Mutating a minibinder against a PRC-barrel protein

The target was a PRC-barrel domain-containing protein from Hymenobacter, possibly a single domain of it.

Target sequence: MPEYKDLAVGEAVYYPFEKAVGLIYETYTFVDGPDHRPGVSLLLSDGRNVGGFNAEEADLYLVPLGDTGLRYEFADVGQLASDYRRGVFAEAFHNAHVLHLSRTLASAPQR

Starting binder sequence: MEYEEQTFYIPAYKNAEEALSEYLKYVEKELNKRGNYKVEFDIESIELVPDPESSSGKEVQLVRARVYVIELR

A model of the two together, with the target as the first chain:
């Protein structure tokens, strides 16, 4: 199972809830008393900043495009958005959606 | 000196330096399970921003810091 440190700045992900691809533009640590957790900030291909995802949320709700079998490299969010609209991710989108459903149907992660 | 610039979010009601110090002491302890390290930091900025992980819109402190991980001999 990928951990949060497998998602880095510049990495592209599929976010099924918005049916959109996005870019990790920031990684952070949320420090709350005795609790601390890594997180990432996501910018969607349409320019929306959908906020942060802690490690558990990212594992549950984000699908790195690399996990779909797609080998994709991009220079910036604009290229990502253009390629998304051109259908470059069509098969990866299907695979990412299937992966997302499998993880949500298997109940909440316990890690 | 070499450092990594890191981003932290800390509840608005906490002292940011104290909270970050406590966390980085924990990080230092974890690193020292497999080595001999000292972790130091300095805070570059603190800003109040909406919590990026919450729909409530409550504010948190966005802290940018330089974190130094120094290998000791």
């Amino acid at each position: 199972m990928p951990e949060y440190k497998d998602l880095a700045v510049g990495e592209a992900v599929y976010y099924p809830f918005e049916k959109a691809v996005g870019l990790i533009y920031e990684t952070y640590t949320f420090v709350d008393g005795p609790d601390h957790r890594p997180g990432v900030s996501l910018l969607l291909s349409d320019g929306r900043n959908v906020g942060g995802f802690n490690a558990e949320e990212a594992d549950l709700y984000l699908v790195p495009l690399g996990d779909t079998g797609l080998r994709y490299e991009f220079a910036d969010v604009g290229q990502l958005a253009s390629d998304y609209r051109r259908g470059v991710f069509a098969e990866a989108f299907h695979n990412a959606h299937v992966l997302h459903l499998s993880r949500t149907l298997a109940s909440a992660p316990q890690r | 000196m070499e450092y990594e610039e890191q981003t932290f979010y800390i509840p608005a009601y906490k002292n940011a330096e104290e909270a970050l110090s406590e966390y980085l002491k924990y990080v230092e302890k974890e690193l020292n399970k497999r080595g001999n390290y000292k972790v130091e930091f300095d805070i570059e900025s603190i800003e109040l921003v909406p919590d990026p992980e919450s729909s409530s819109g409550k504010e948190v402190q966005l802290v940018r810091a330089r974190v130094y991980v120094i290998e000791l001999r």

All structures and binding effects here were computed, and only experiments could confirm them.

The first candidate changed the binder's Pro11 to Asn, Lys14 to Arg and Pro52 to Asp, and predicted binding decreased. In the starting design, these loop residues had met the target at separate spots: Pro11 against Asp32, Lys14 grazing Asp32 and Gly33, and Pro52 in a backbone hydrogen bond with Gly52. The variant could not be placed reliably, perhaps because losing two prolines loosened the loops. The starting design remained the incumbent, the best so far.

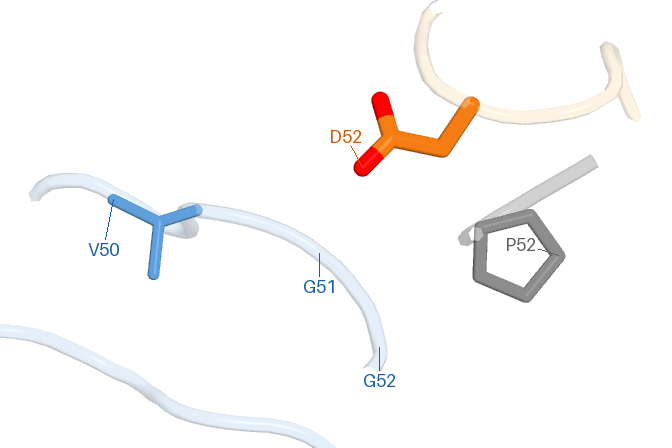
Pro52 to Asp near target Val50, Gly51 and Gly52, overlaid on the earlier pose, with the old side chain gray, the new one orange and target residues blue. Each close-up shows one of several predicted models, with close polar atoms joined by dashes; the discussion ignores those that don't recur across predictions.

With Phe8 to Asn and Tyr9 to Met, affinity was expected to fall sharply. Both lay in the binder's first strand. Phe8 had rested on target Thr29, while Tyr9 had covered target Tyr28 and Phe30 and made backbone hydrogen bonds to Thr29 and Val31. No dependable complex emerged, suggesting that this strand pairing needed side-chain support.

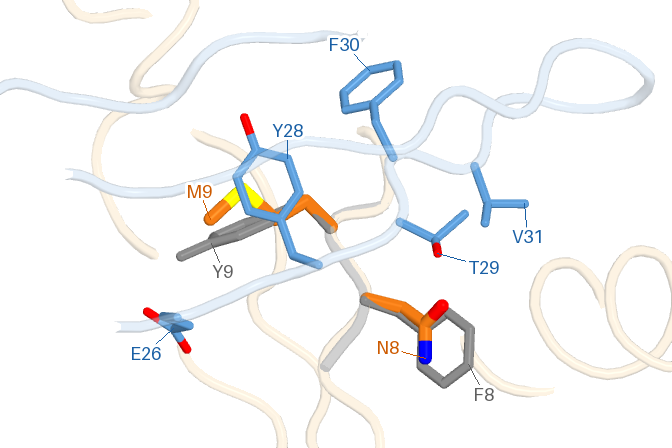
Phe8 to Asn and Tyr9 to Met beside target Glu26, Tyr28, Thr29, Phe30 and Val31.

Owing to Tyr13 to Lys and Leu62 to Lys, the modelled complex strengthened. Tyr13, in a loop, had only brushed target Asp32, and its replacement made no lasting contact. On the third strand, Lys62 formed a salt bridge with target Glu26, which Leu62 had not engaged, while the binder's Arg64 gave up its own bridge to that residue. Lysine may have been better placed to meet the charge. This candidate became the incumbent.

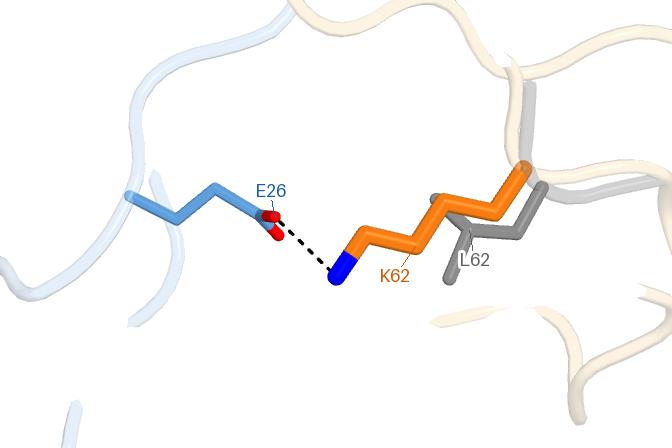
Leu62 to Lys beside target Glu26.

The variant with Thr7 to Phe, Ala19 to Lys and Glu53 to Ser was predicted to bind far less favorably than the incumbent. Thr7 had lain against target Tyr28, and helical Ala19 just within reach of target Val31. Glu53, in a loop, had hydrogen-bonded to the target's Tyr28, contacted Gly52 and Asn54, and formed a salt bridge with Arg37. Short, neutral serine could not supply that bridge, a plausible reason why no convincing pose was found.

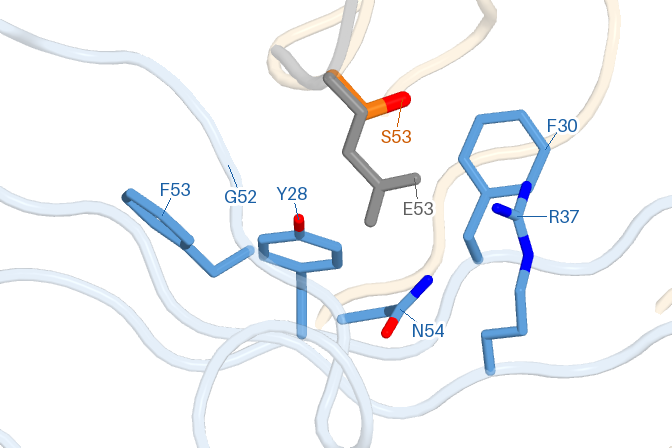
Glu53 to Ser near target Tyr28, Arg37, Gly52 and Asn54.

Relative to the incumbent, Tyr23 to Phe, Tyr26 to Gly and Glu53 to Tyr greatly weakened the predicted association. From the binder's helix, Tyr23 had covered target Thr29, Val31 and His36, and Tyr26 had also leaned on His36. The binder's position became uncertain. Losing the charge at 53 may have mattered again, and glycine tends to destabilize helices.

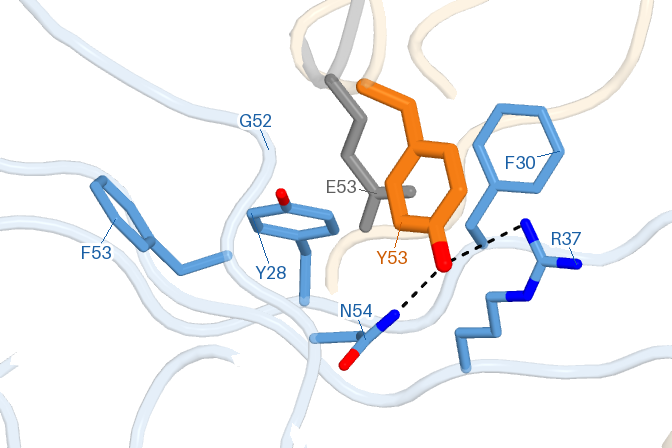
Glu53 to Tyr near target Tyr28, Arg37, Gly52 and Asn54.

Against the incumbent, Thr7 to Ile, Lys14 to Tyr and Asn15 to Lys were predicted to give a better binder. Ile7, branched like threonine but nonpolar, kept the backbone bond to target Thr29 and touched Glu26 as well as Tyr28. Where Lys14 had skimmed target Asp32, Tyr14 lay against Asp32 and Gly33 and hydrogen-bonded to both, reaching Gly33 through its backbone. Position 15 stayed clear of the target. The binder's Tyr9 and Pro11 also gained contact with target Glu26 and Phe30, respectively. The broader interface probably explained the gain, and all three mutations were kept.

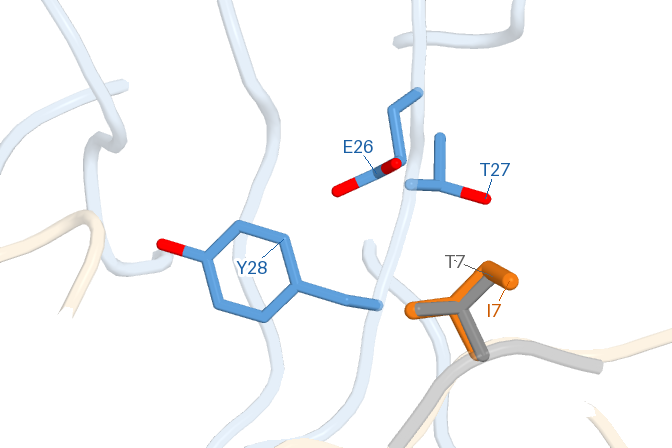
Thr7 to Ile beside target Glu26, Thr27 and Tyr28.

For Tyr26 to Ser, Glu53 to Tyr and Lys62 to Glu, the computed change in binding was a large decrease. These removed the ring resting on target His36 and the charges paired with target Arg37 and Glu26. No trustworthy pose remained to show which loss counted most.

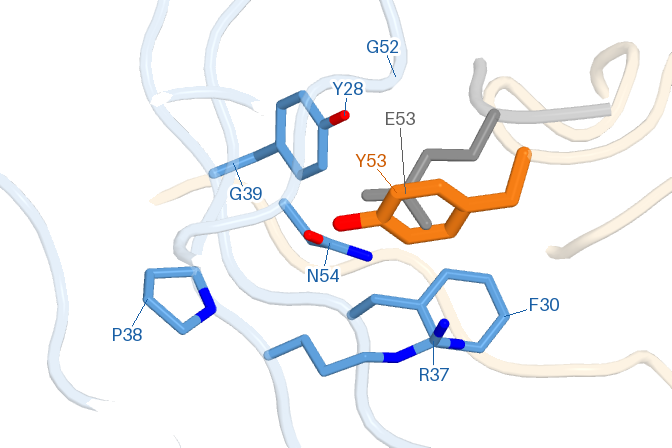
Glu53 to Tyr near target Tyr28, Arg37, Pro38 and Gly52.

Given Glu53 to Asn and Lys62 to Glu, affinity was expected to drop steeply. Asn53 kept the hydrogen bond to target Tyr28 but lost the packing and the bridge to Arg37. Glu62 put a negative charge beside target Glu26, presumably turning attraction into repulsion. The binder's Tyr9 also slipped off target Glu26, and its Asp51 off target Phe30.

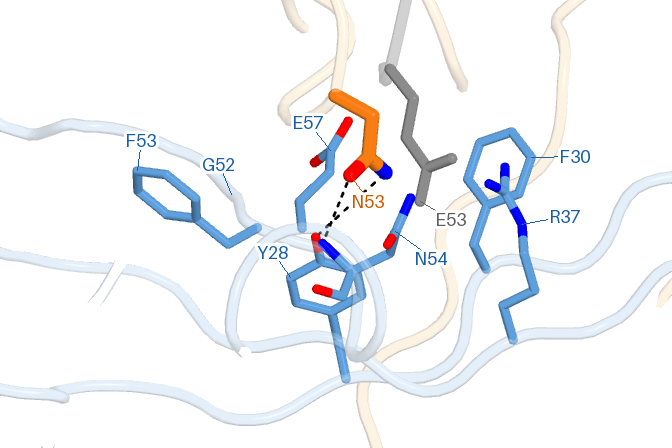
Glu53 to Asn near target Tyr28, Arg37, Gly52 and Asn54.

As a result of Tyr9 to Trp and Tyr23 to Trp, the modelled complex weakened. Trp9 preserved the strand pairing and covered target Tyr28 and Phe30, but lost the packing and hydrogen bond that Tyr9 by then made with target Glu26. Trp23 touched the same residues as before, while the binder's Tyr26 left target His36. The larger rings apparently added nothing, and tyrosine's hydroxyl may have been useful at 9.

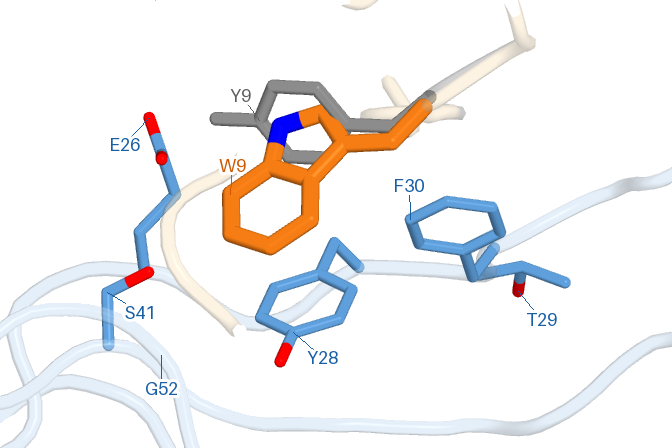
Tyr9 to Trp beside target Glu26, Tyr28, Thr29 and Phe30.

The variant with Glu4 to Lys and Tyr26 to Ala was computed to bind about as favorably as the incumbent. Position 4, in the first strand, lost a marginal contact with target Met1, and Ala26 fell short of target His36. The ring at 26 thus seemed dispensable, pointing toward other mutations in the earlier candidates that had removed it. The incumbent stayed.

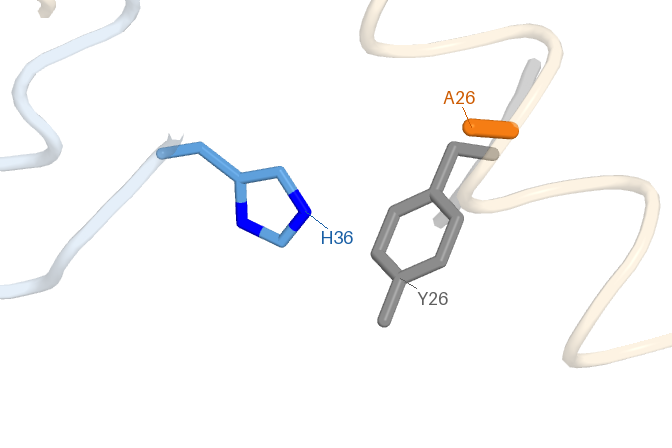
Tyr26 to Ala beside target His36.

Compared with the incumbent, Pro11 to Val, Tyr23 to Asp and Val27 to Ala severely weakened the predicted association. Pro11 had sat against target Phe30 and Asp32, whereas helical Val27 had made no regular contact. The variant had no well-defined placement. A small acid was probably a poor substitute for a ring over target Thr29, Val31 and His36.

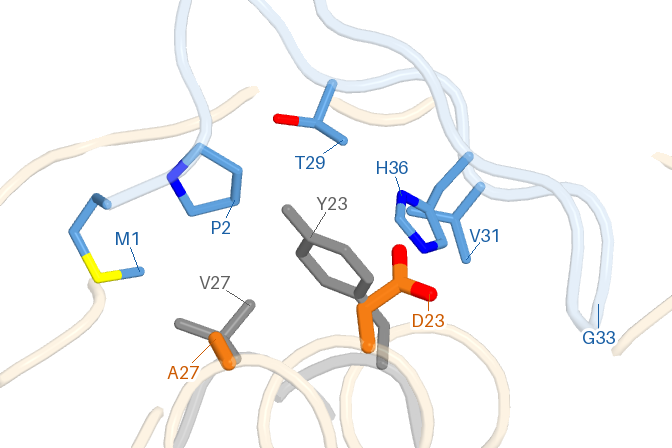
Tyr23 to Asp and Val27 to Ala, overlaid on the earlier pose, with target Met1, Thr29, Val31 and His36.

Ile7 to Ser, Phe8 to Asn and Glu53 to Gln were predicted to make a poorer binder. Ser7 kept its backbone bond but no longer covered target Glu26 or Tyr28, and Asn8 touched target Val31 instead of Thr29. Gln53, nearly glutamate's shape but neutral, still met target Tyr28 and Gly52 yet lost the Arg37 bridge. New contacts, from binder Tyr23 to target Thr29 and binder Val60 to target Phe30, evidently did not compensate.

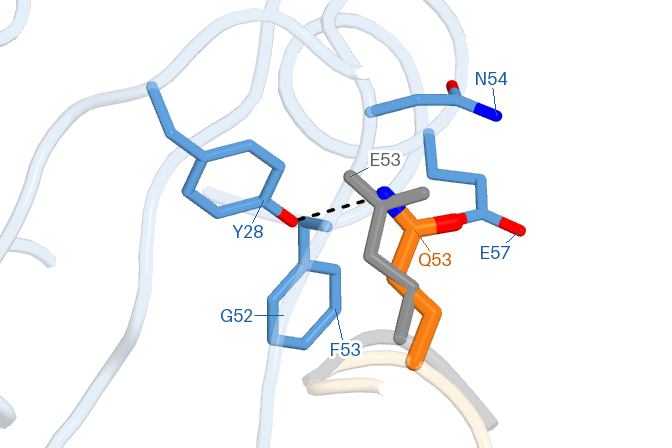
Glu53 to Gln near target Tyr28, Gly52 and Asn54, with the old binder overlaid on the new pose.

The computed effect of Tyr9 to Ala, Tyr23 to Leu and Glu53 to Phe was a large loss of binding. All three original residues had touched several target residues. With two rings and the partner of target Arg37 gone together, the complex could not be modelled with confidence, and no single cause could be identified.

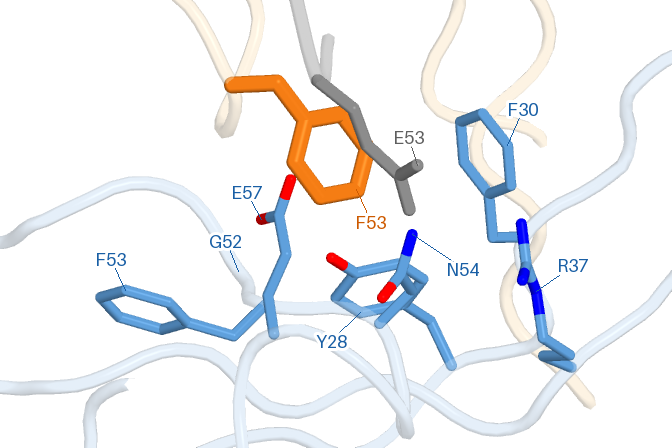
Glu53 to Phe near target Tyr28, Arg37, Gly52 and Asn54.

With Glu4 to Pro and Val67 to Pro, affinity was expected to stay roughly level. Both strand residues had only grazed target Met1, and neither proline held a contact. Proline usually disrupts strands, so the tolerance suggested that these positions mattered little to the interface. Neither mutation was kept.

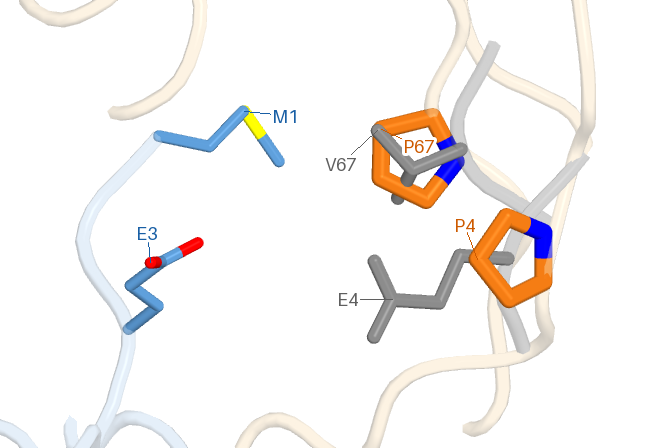
Glu4 to Pro and Val67 to Pro near target Met1 and Glu3.

Owing to Ile7 to Met, Tyr23 to Asp and Pro52 to Val, the modelled complex weakened greatly. Met7 reproduced isoleucine's contacts, and Val52 kept its backbone bond while adding packing against target Tyr28 and Gly52. However, Asp23 lost target Thr29 and the binder shifted. Burying an acid near target Val31 may have outweighed the added contacts.

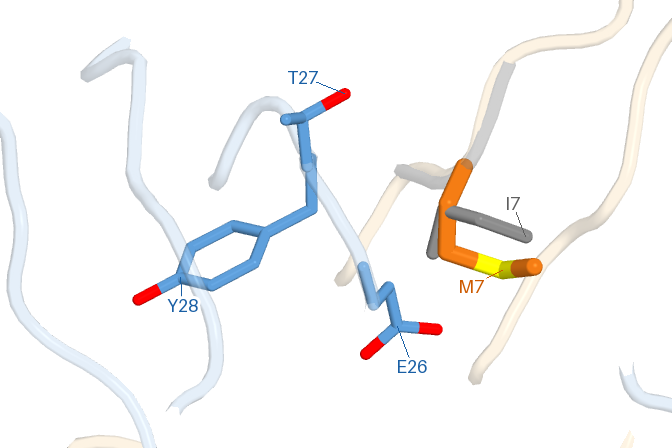
Ile7 to Met beside target Glu26, Thr27 and Tyr28, with the old binder overlaid on the new pose.

The variant with Phe8 to Val and Tyr26 to Trp was predicted to bind more favorably than the incumbent. Val8 met target Val31 rather than Thr29, Trp26 stayed on target His36, and binder Val60 reached target Phe30. Similar contacts at 8 and 60 had accompanied Asn8 in a losing candidate, so they were no guarantee of improvement. Valine's nonpolar character and preference for strands may have helped, as may the broader ring at 26. Both mutations were carried forward.

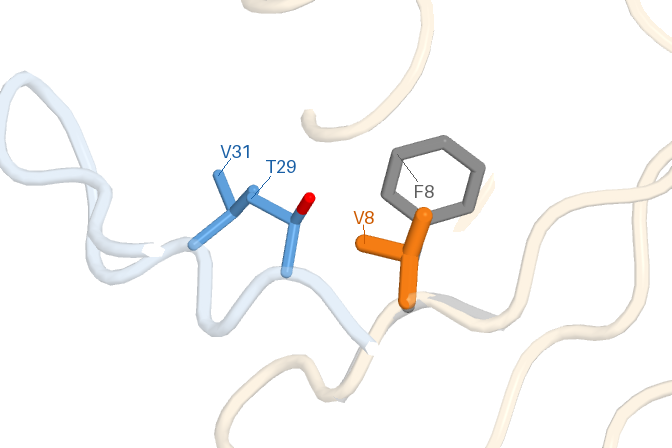
Phe8 to Val beside target Thr29 and Val31.

Relative to the incumbent, Pro11 to Lys and Tyr23 to His weakened the predicted association. Both kept their packing partners, and each added a hydrogen bond, Lys11 through its backbone to target Val31 and His23 to target His36. Binder residues 52 and 53 gained contact with target Phe30 as Val60 lost it. These contacts did not readily explain the decline.

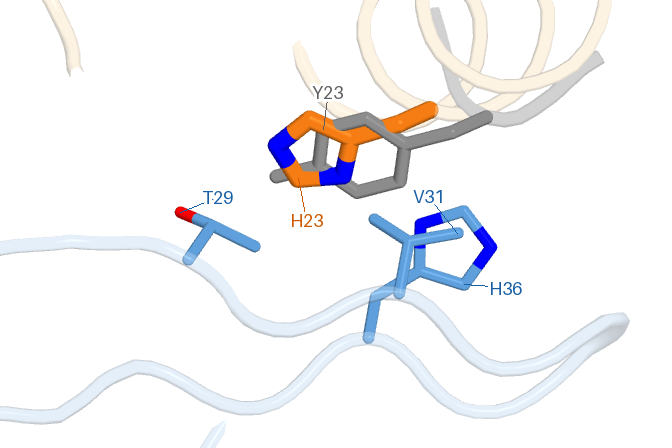
Tyr23 to His beside target Thr29, Val31 and His36.

Gln6 to His and Ser21 to Thr were predicted to yield a better binder. Neither position, in the first strand and the helix respectively, touched the target consistently before or after, so contacts offered no explanation. This candidate became the incumbent.

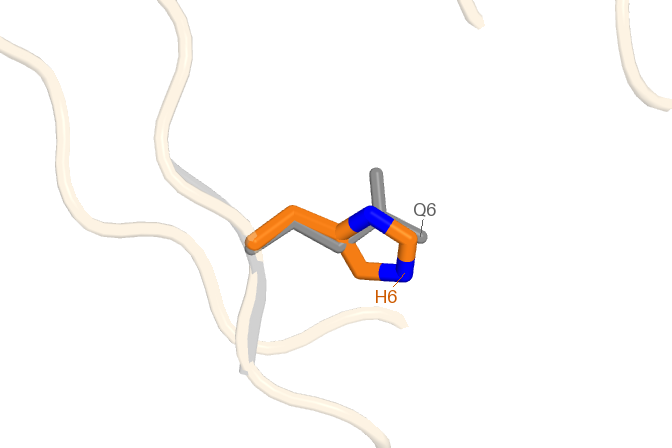
Gln6 to His, with the old binder overlaid on the new pose and no target residue close enough to draw.

That design was the best overall, with a confidently modelled interface and far better predicted binding than the start.

Final binder sequence: MEYEEHIVYIPAKYKAEEALTEYLKWVEKELNKRGNYKVEFDIESIELVPDPESSSGKEVQKVRARVYVIELR

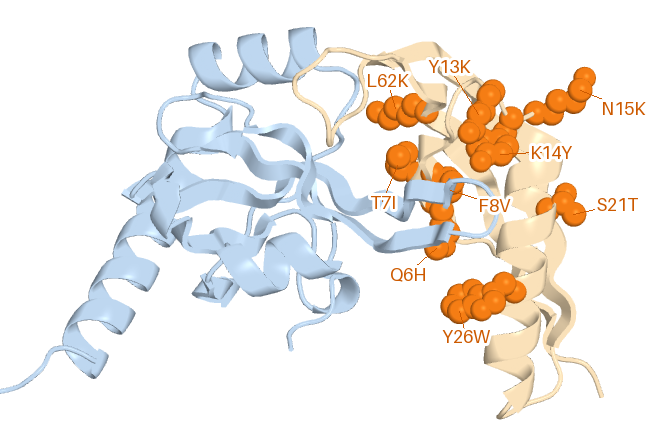
The final complex, with the target pale blue, the binder pale orange and side chains that differ from the start as orange spheres.

The predictions favored a binder strand paired with target Thr29 and Val31, with branched nonpolar residues at binder positions 7 and 8 and tyrosine at 9 across target Glu26, Tyr28 and Phe30. They favored prolines at 11 and 52, tyrosine at 14 for target Asp32 and Gly33, and tyrosine at 23 over target Thr29, Val31 and His36. Position 26 was more forgiving, ending as tryptophan. They also favored complementary charges, with binder Glu53 facing target Arg37 and binder Lys62 facing target Glu26. They argued against neutralizing 53, placing an acid at 23 or 62, or replacing the tyrosines at 9 and 23, even with other rings. Because mutations always came in groups, each preference remained an inference.